Mutating a minibinder against a chagasin domain protein

The target is a proteinase inhibitor I42 chagasin domain-containing protein from a marine sediment metagenome.

Target sequence: MDDFRKEQQHISQEVEVAVDGSLTLTMYSNPTEGRQWSEAQISDQTVLQQTDHKLVMPKPERPPPPGTAGQEVWTFKALKEGMSTISMEYIHTYTWEGKEPMRTFVLTVTVK

Starting binder sequence: QELEVSIVNGRLRTRAFPPHKLHIILRDPDEEEEEEEDENGLRIYLMRKDGTVLRIRRRGNTVIVTELTEAEFVRRRLAQ

A model of the two together, with the target as the first chain:
């Protein structure tokens, strides 16, 4: 039982991106478990703007094996110099607010 | 314009000036990751739970993500 340590995960990362640049996040997501990433929270939308968010599933399977995971992909545009965070939580799809998330992700973006 | 790819909990990082394109890949903690580096550059293989493998590499200023079957990944390892 070497991999049963699926405890709550909190990930924080700091990155830099050029003005007018783009940022793509590709994150594991398994909707067959009833879970998905929350809407991205952007602390300063004058600095960063979300331009897309989609779930991408493996295409070669028709239908894919039961329980097949996919990826959630976000894209962002860096609008001007400054700093903004992007935050999201990996939560149960049908859970009302207040339930503890399985994972949290915070990205601190400096645009230069 | 510089391209940077960062794998959260991975090792692919650069010290370049702020990139114009930045790709960040967050893997499931249960998924394994393997790196290869040679004269053709760095490649990262992310082994997903469904048995597929993502190969991540840089080609110039472009990041290329290729989905491999488990059989294709094994055949490639044996060729090393």
């Amino acid at each position: 039982m070497d991999d049963f340590r699926k405890e709550q995960q909190h990930i924080s990362q700091e990155v830099e991106v050029a003005v007018d640049g783009s940022l793509t996040l590709t994150m594991y997501s398994n909707p067959t478990e009833g879970r998905q990433w929350s809407e991205a929270q952007i602390s300063d939308q004058t600095v960063l703007q979300q331009t897309d968010h989609k779930l991408v599933m493996p295409k070669p399977e028709r239908p894919p094996p039961p329980g097949t995971a996919g990826q959630e992909v976000w894209t962002f545009k860096a609008l001007k110099e400054g700093m903004s965070t992007i935050s999201m939580e990996y939560i149960h799809t049908y859970t009302w607010e207040g339930k503890e998330p399985m994972r949290t992700f915070v990205l601190t973006v400096t645009v230069k | 314009q510089e391209l940077e790819v960062s794998i959260v909990n991975g090792r692919l990082r650069t010290r370049a000036f702020p990139p114009h394109k930045l790709h960040i890949i967050l893997r499931d903690p249960d998924e394994e990751e393997e790196e290869e580096e040679d004269e053709n550059g760095l490649r990262i293989y992310l082994m997903r739970k469904d048995g597929t493998v993502l190969r991540i590499r840089r080609r110039g200023n472009t990041v290329i993500v290729t989905e491999l079957t488990e059989a294709e990944f094994v055949r490639r390892r044996l060729a090393q």

All structures and mutation effects described here are computed, and none has been measured experimentally.

The first variant carries the binder mutations P18R/L26Y, and predicted binding is reduced relative to the starting design, which serves as the template. A loop proline becomes a charged arginine, and a strand 3 leucine becomes a larger aromatic. Neither design can be placed reliably on the target, so contacts cannot explain the difference.

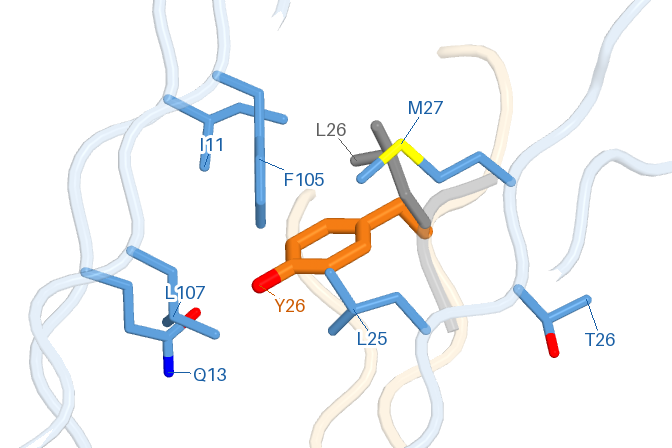
Binder mutation L26Y, with the old side chain in gray, the new one in orange, and target residues including I11, M27 and F105 in blue. Here and below, any dashes link polar atoms that lie close in one sampled model; the text follows the consensus of the predictions, so the two can differ.

H20N/L22T comes out behind in the prediction. It exchanges a loop histidine for asparagine and a strand 3 leucine for the smaller, more polar threonine. The binding mode remains uncertain, and neither mutation is kept.

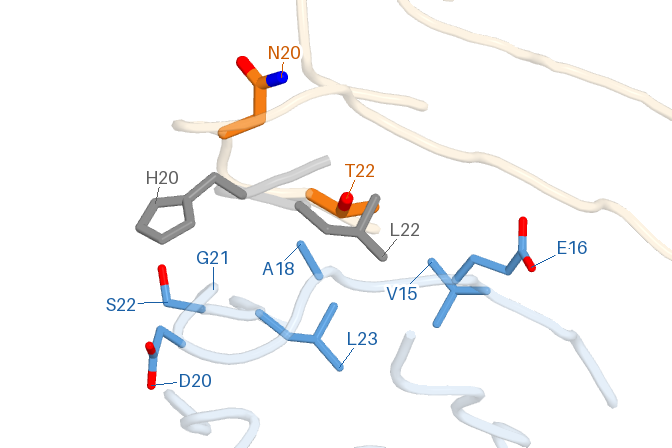
Binder mutations H20N/L22T, with target V15, E16, A18, S22 and L23.

With D30E/L54F, predicted binding is essentially unchanged. This variant does adopt a defined position: F54, on strand 5, lies against target I11, M27 and F105, while the loop residue E30 finds no consistent partner. An aromatic ring suits that hydrophobic patch, but the contacts bring no clear advantage, and the template stays as it is.

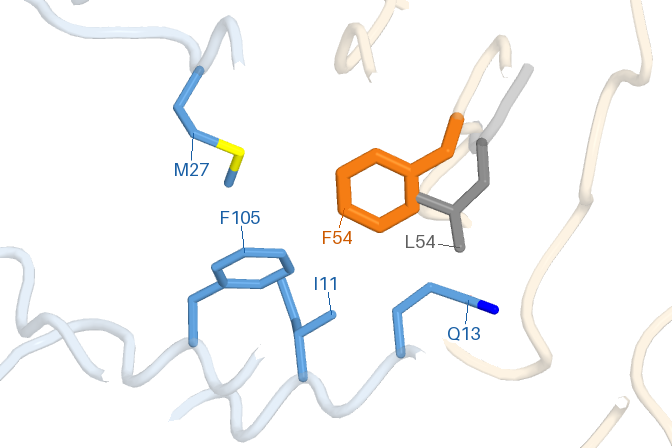
Binder mutation L54F with target I11, Q13, M27 and F105, the old binder superimposed on the new pose.

R13Y/L22Y is predicted to impair binding. Tyrosines replace a charged residue on strand 2 and an aliphatic one on strand 3. There is no dependable model of the complex to show why the pair does worse.

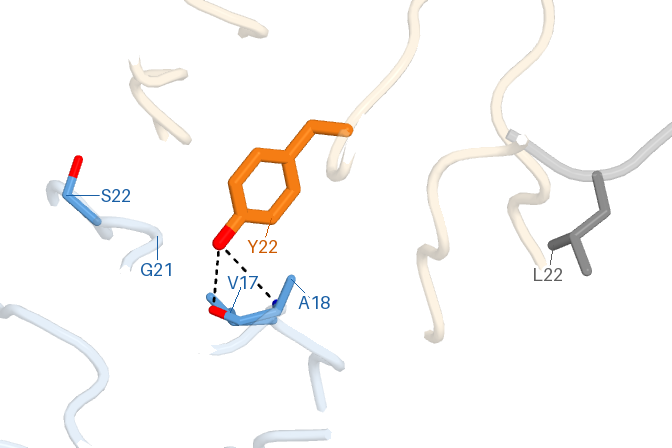
Binder mutation L22Y with target V17, A18, G21 and S22, the old binder overlaid on the new pose.

For I24R/E67Y, predicted binding is reduced. Strand 3 trades a hydrophobic side chain for a positive charge, and strand 6 trades a negative charge for an aromatic ring. The interface is still unresolved, leaving the cause open.

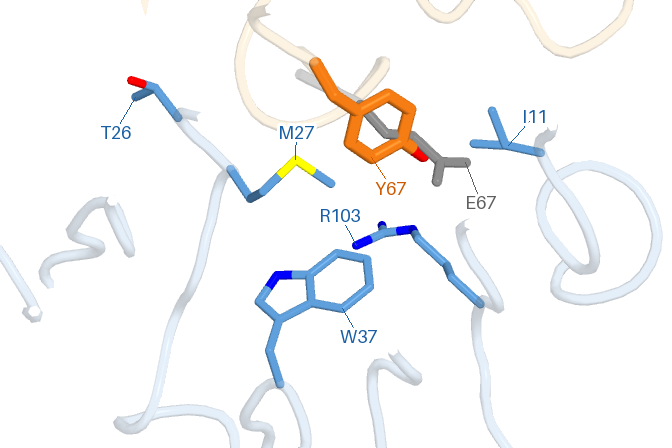
Binder mutation E67Y with target I11, M27, W37 and R103, the old binder aligned to the new pose.

L22F/D28E falls behind the template in the prediction. Both mutations add bulk while preserving character, hydrophobic on strand 3 and acidic in the following loop. Neither residue has contacts certain enough to interpret.

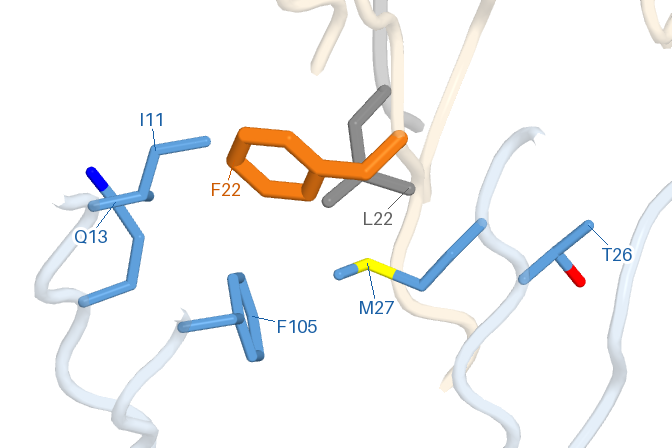
Binder mutation L22F with target I11, Q13, M27 and F105, the old binder superimposed on the new pose.

L22F/R27A is predicted to impair binding. Here the phenylalanine accompanies the removal of a loop arginine, again without a reliable placement. Two setbacks sharing L22F cast suspicion on it, although neither tests it alone.

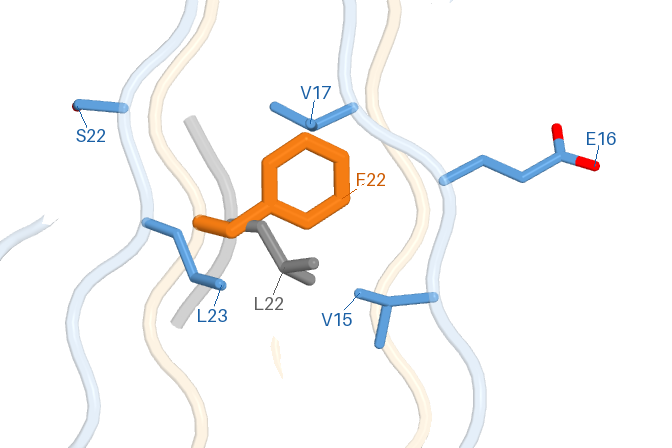
Binder mutation L22F, with target V15, E16, V17, S22 and L23.

The single mutation T14I reduces predicted binding. Isoleucine retains the branched shape that suits strand 2 but lacks the threonine hydroxyl. No trustworthy contacts account for the result, and the starting design remains the template.

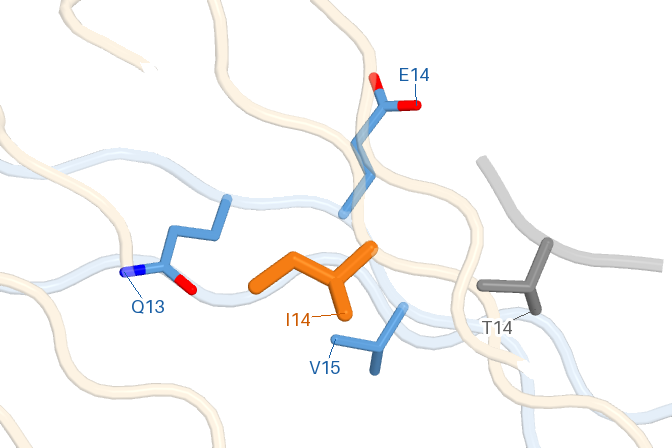
Binder mutation T14I with target Q13, E14 and V15, the old binder overlaid on the new pose.

P18G/R77L comes out ahead in the prediction. The binder now has a defined position, with the loop residue G18 grazing target A18, and L77, on the helix, lightly touching target T26 and Q71. These contacts seem too slight to explain the gain. Glycine may relax a loop that proline constrained, or losing the long, charged arginine may let the helix approach, but the two effects cannot be separated. Both mutations enter the template.

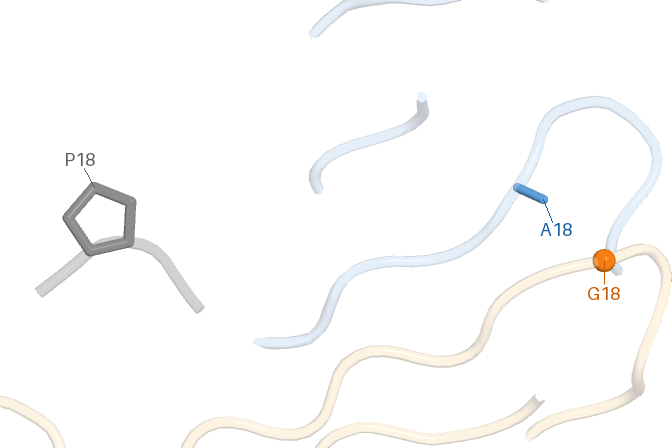
Binder mutation P18G with target A18, the old binder aligned to the new pose.

On this new template, I56V reduces predicted binding. Neither side chain at this strand 5 position makes lasting contact with the target, so the missing methyl group may matter within the binder's own fold. Binder R15 also ceases to lie near the similarly charged target K112, which should be favorable and does not explain the loss. I56 is retained.

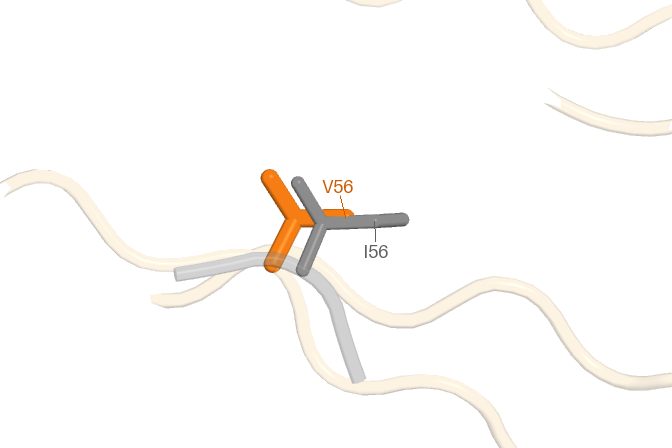
Binder mutation I56V, with no target residue near enough to be drawn.

T14I is tried again, now alongside G18 and L77, and predicted binding is improved. Position 14 keeps its backbone hydrogen bond to the backbone of target E16, and isoleucine adds hydrophobic packing against target V15. Binder R15 again separates from target K112, but that also happens with I56V, so the packing is the likelier explanation. The contrast with the earlier T14I result suggests that this side chain helps only once the binder is seated with strand 2 along the target. I14 is carried forward.

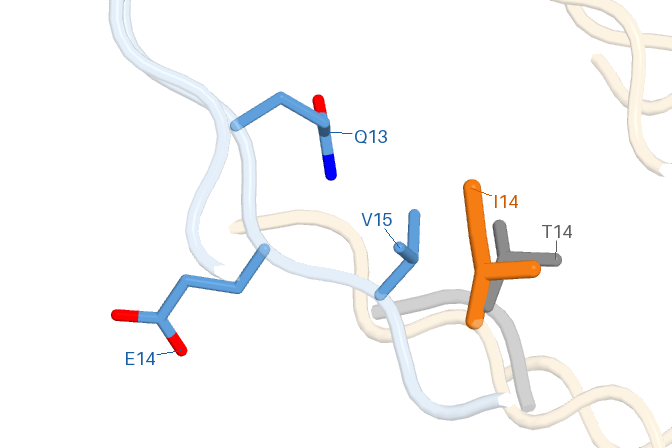
Binder mutation T14I, with target Q13, E14 and V15.

D28N/L77N comes out far ahead in the prediction. In the loop after strand 3, N28 rests against target Y28 as the aspartate did, and a neutral amide may be easier to accommodate beside the ring. On the helix, L77 packed against target T26, whereas N77 makes a hydrogen bond involving backbone with target Q71. Nearby, binder A79 gains packing against target P58 and its own backbone hydrogen bond with target Q71. The binder's C-terminal end thus appears better anchored, although neither mutation can take the credit alone. This variant becomes the template.

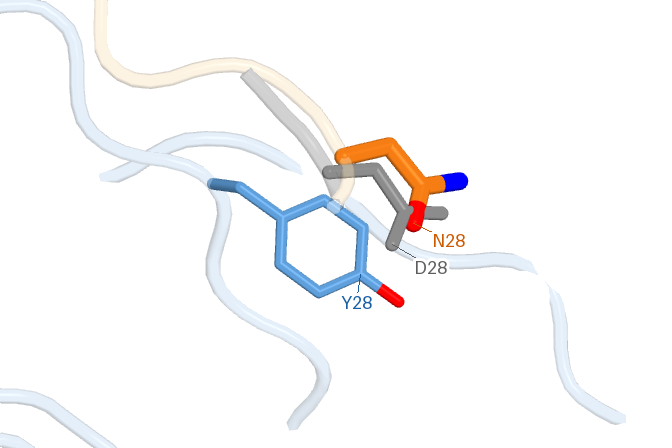
Binder mutation D28N, with target Y28.

L22T/I25L, both on strand 3, is predicted to impair binding. T22 preserves the backbone hydrogen bonds to target S22 and T24, but contacts target L23 in place of V15. L25 lies against target T26 just as isoleucine did, and binder H23 gains packing there too. Since the strand pairing survives, losing leucine's hydrophobic reach to target V15 is a plausible cost, though the lower strand preference of L25 could contribute. The template is unchanged.

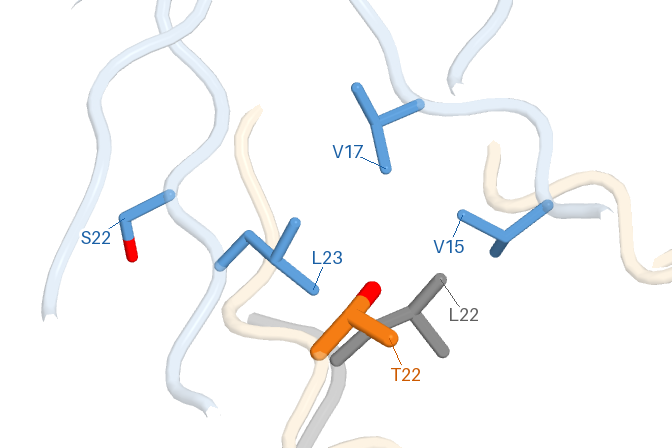
Binder mutation L22T, with target V15, V17, S22 and L23.

P29L/A79L leaves predicted binding about the same. In its loop, L29 meets target R103 as proline did. Near the C terminus, L79 keeps the backbone hydrogen bond with target Q71 and extends its packing from target P58 to V56, M57, G70 and Q71 as well. The broader contact yields no net benefit in this pair, so neither mutation is adopted.

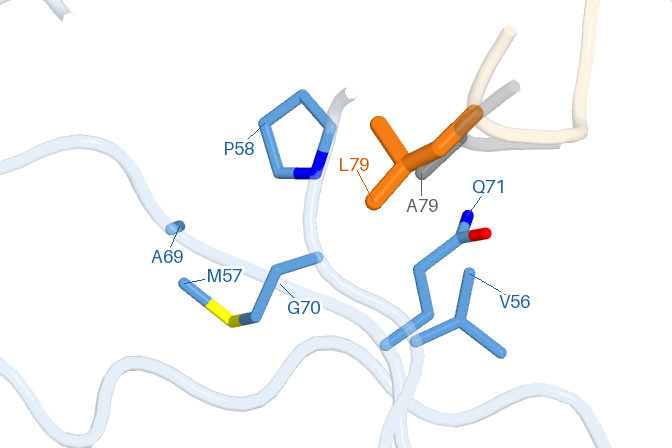
Binder mutation A79L, with target V56, M57, P58, G70 and Q71.

With R11L/L22N, predicted binding is greatly reduced. On strand 2, leucine cannot form the salt bridge that R11 made with target E14. On strand 3, the polar N22 loses both the packing against target V15 and the backbone pairing with target S22 and T24. Neither new residue holds a stable contact, and the binder shifts to a different position. Removing an anchor from each strand probably undermines the whole arrangement, though the share of each is unknown. The variant is discarded.

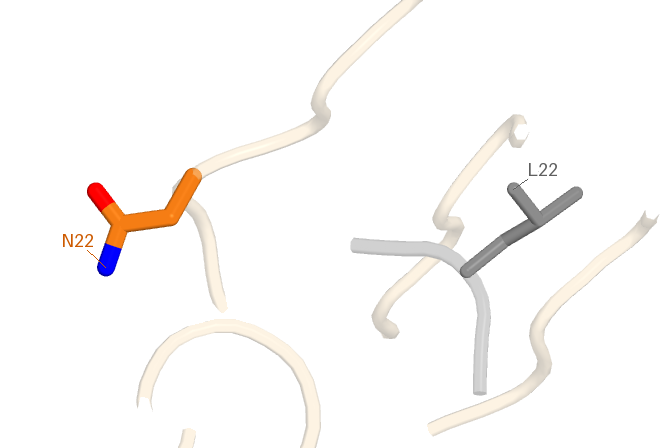
Binder mutation L22N, with the old binder superimposed on the new pose and no target residue within drawing range.

I24L comes out about level with the template in the prediction. This strand 3 position keeps its backbone hydrogen bonds to target T24 and T26 and its packing against target L25 and L107. Contact with target L23 is lost, while binder L42 gains contact with target Q13. The site seems to accept either aliphatic shape, and I24 stays.

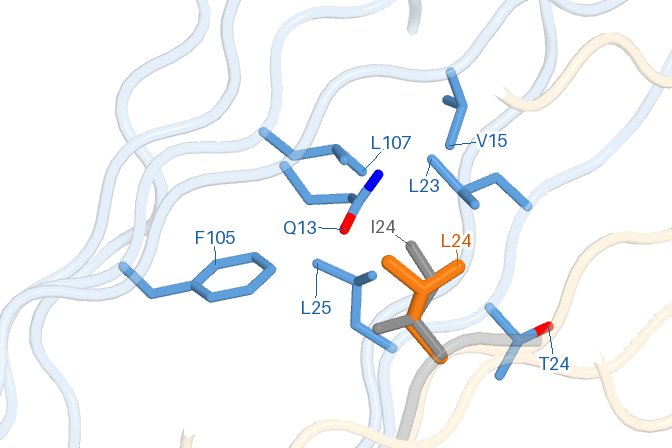
Binder mutation I24L, with target residues including L23, T24, L25 and L107.

The best design overall carries T14I/P18G/D28N/R77N, with position 77 having passed through leucine. Its predicted binding is far better than that of the starting design, and its interface is modelled with confidence.

Final binder sequence: QELEVSIVNGRLRIRAFGPHKLHIILRNPDEEEEEEEDENGLRIYLMRKDGTVLRIRRRGNTVIVTELTEAEFVRRNLAQ

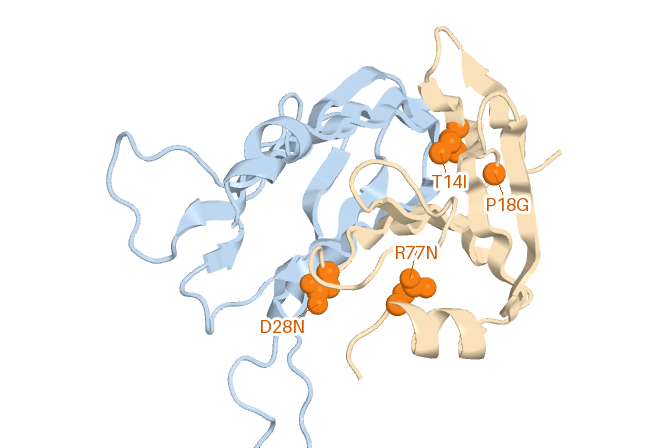
The whole final complex, with the target in pale blue, the binder in pale orange, and the side chains that differ from the start as orange spheres.

Against this target, the predictions favor a binder that pairs backbone to backbone with the target's strands. Binder I14 and A16 pair with target E16, while binder L22, I24 and L26 run along target S22, T24, T26 and Y28. Aliphatic side chains accompany that pairing: leucine at 22 reaches target V15, isoleucine or leucine at 24 meets target L25 and L107, and leucine at 26 covers target I11, M27 and W37. Binder L42 adds packing on target I11 and F105. Isoleucine is preferred over threonine at 14 once the binder is seated, although its contact with target V15 does not persist in the final model.

Around this core, the favored design has arginines at 11 and 15 forming salt bridges with target E14 and E16, glycine at 18, a neutral asparagine at 28 beside target Y28, and asparagine at 77 near target Q71. The support for the last three comes from paired mutations. Alanine appears sufficient at 79. The predictions argue against shortening binder I56, against polar or aromatic replacements for binder L22, each tested only with a second mutation, and above all against giving up binder R11 and L22 together.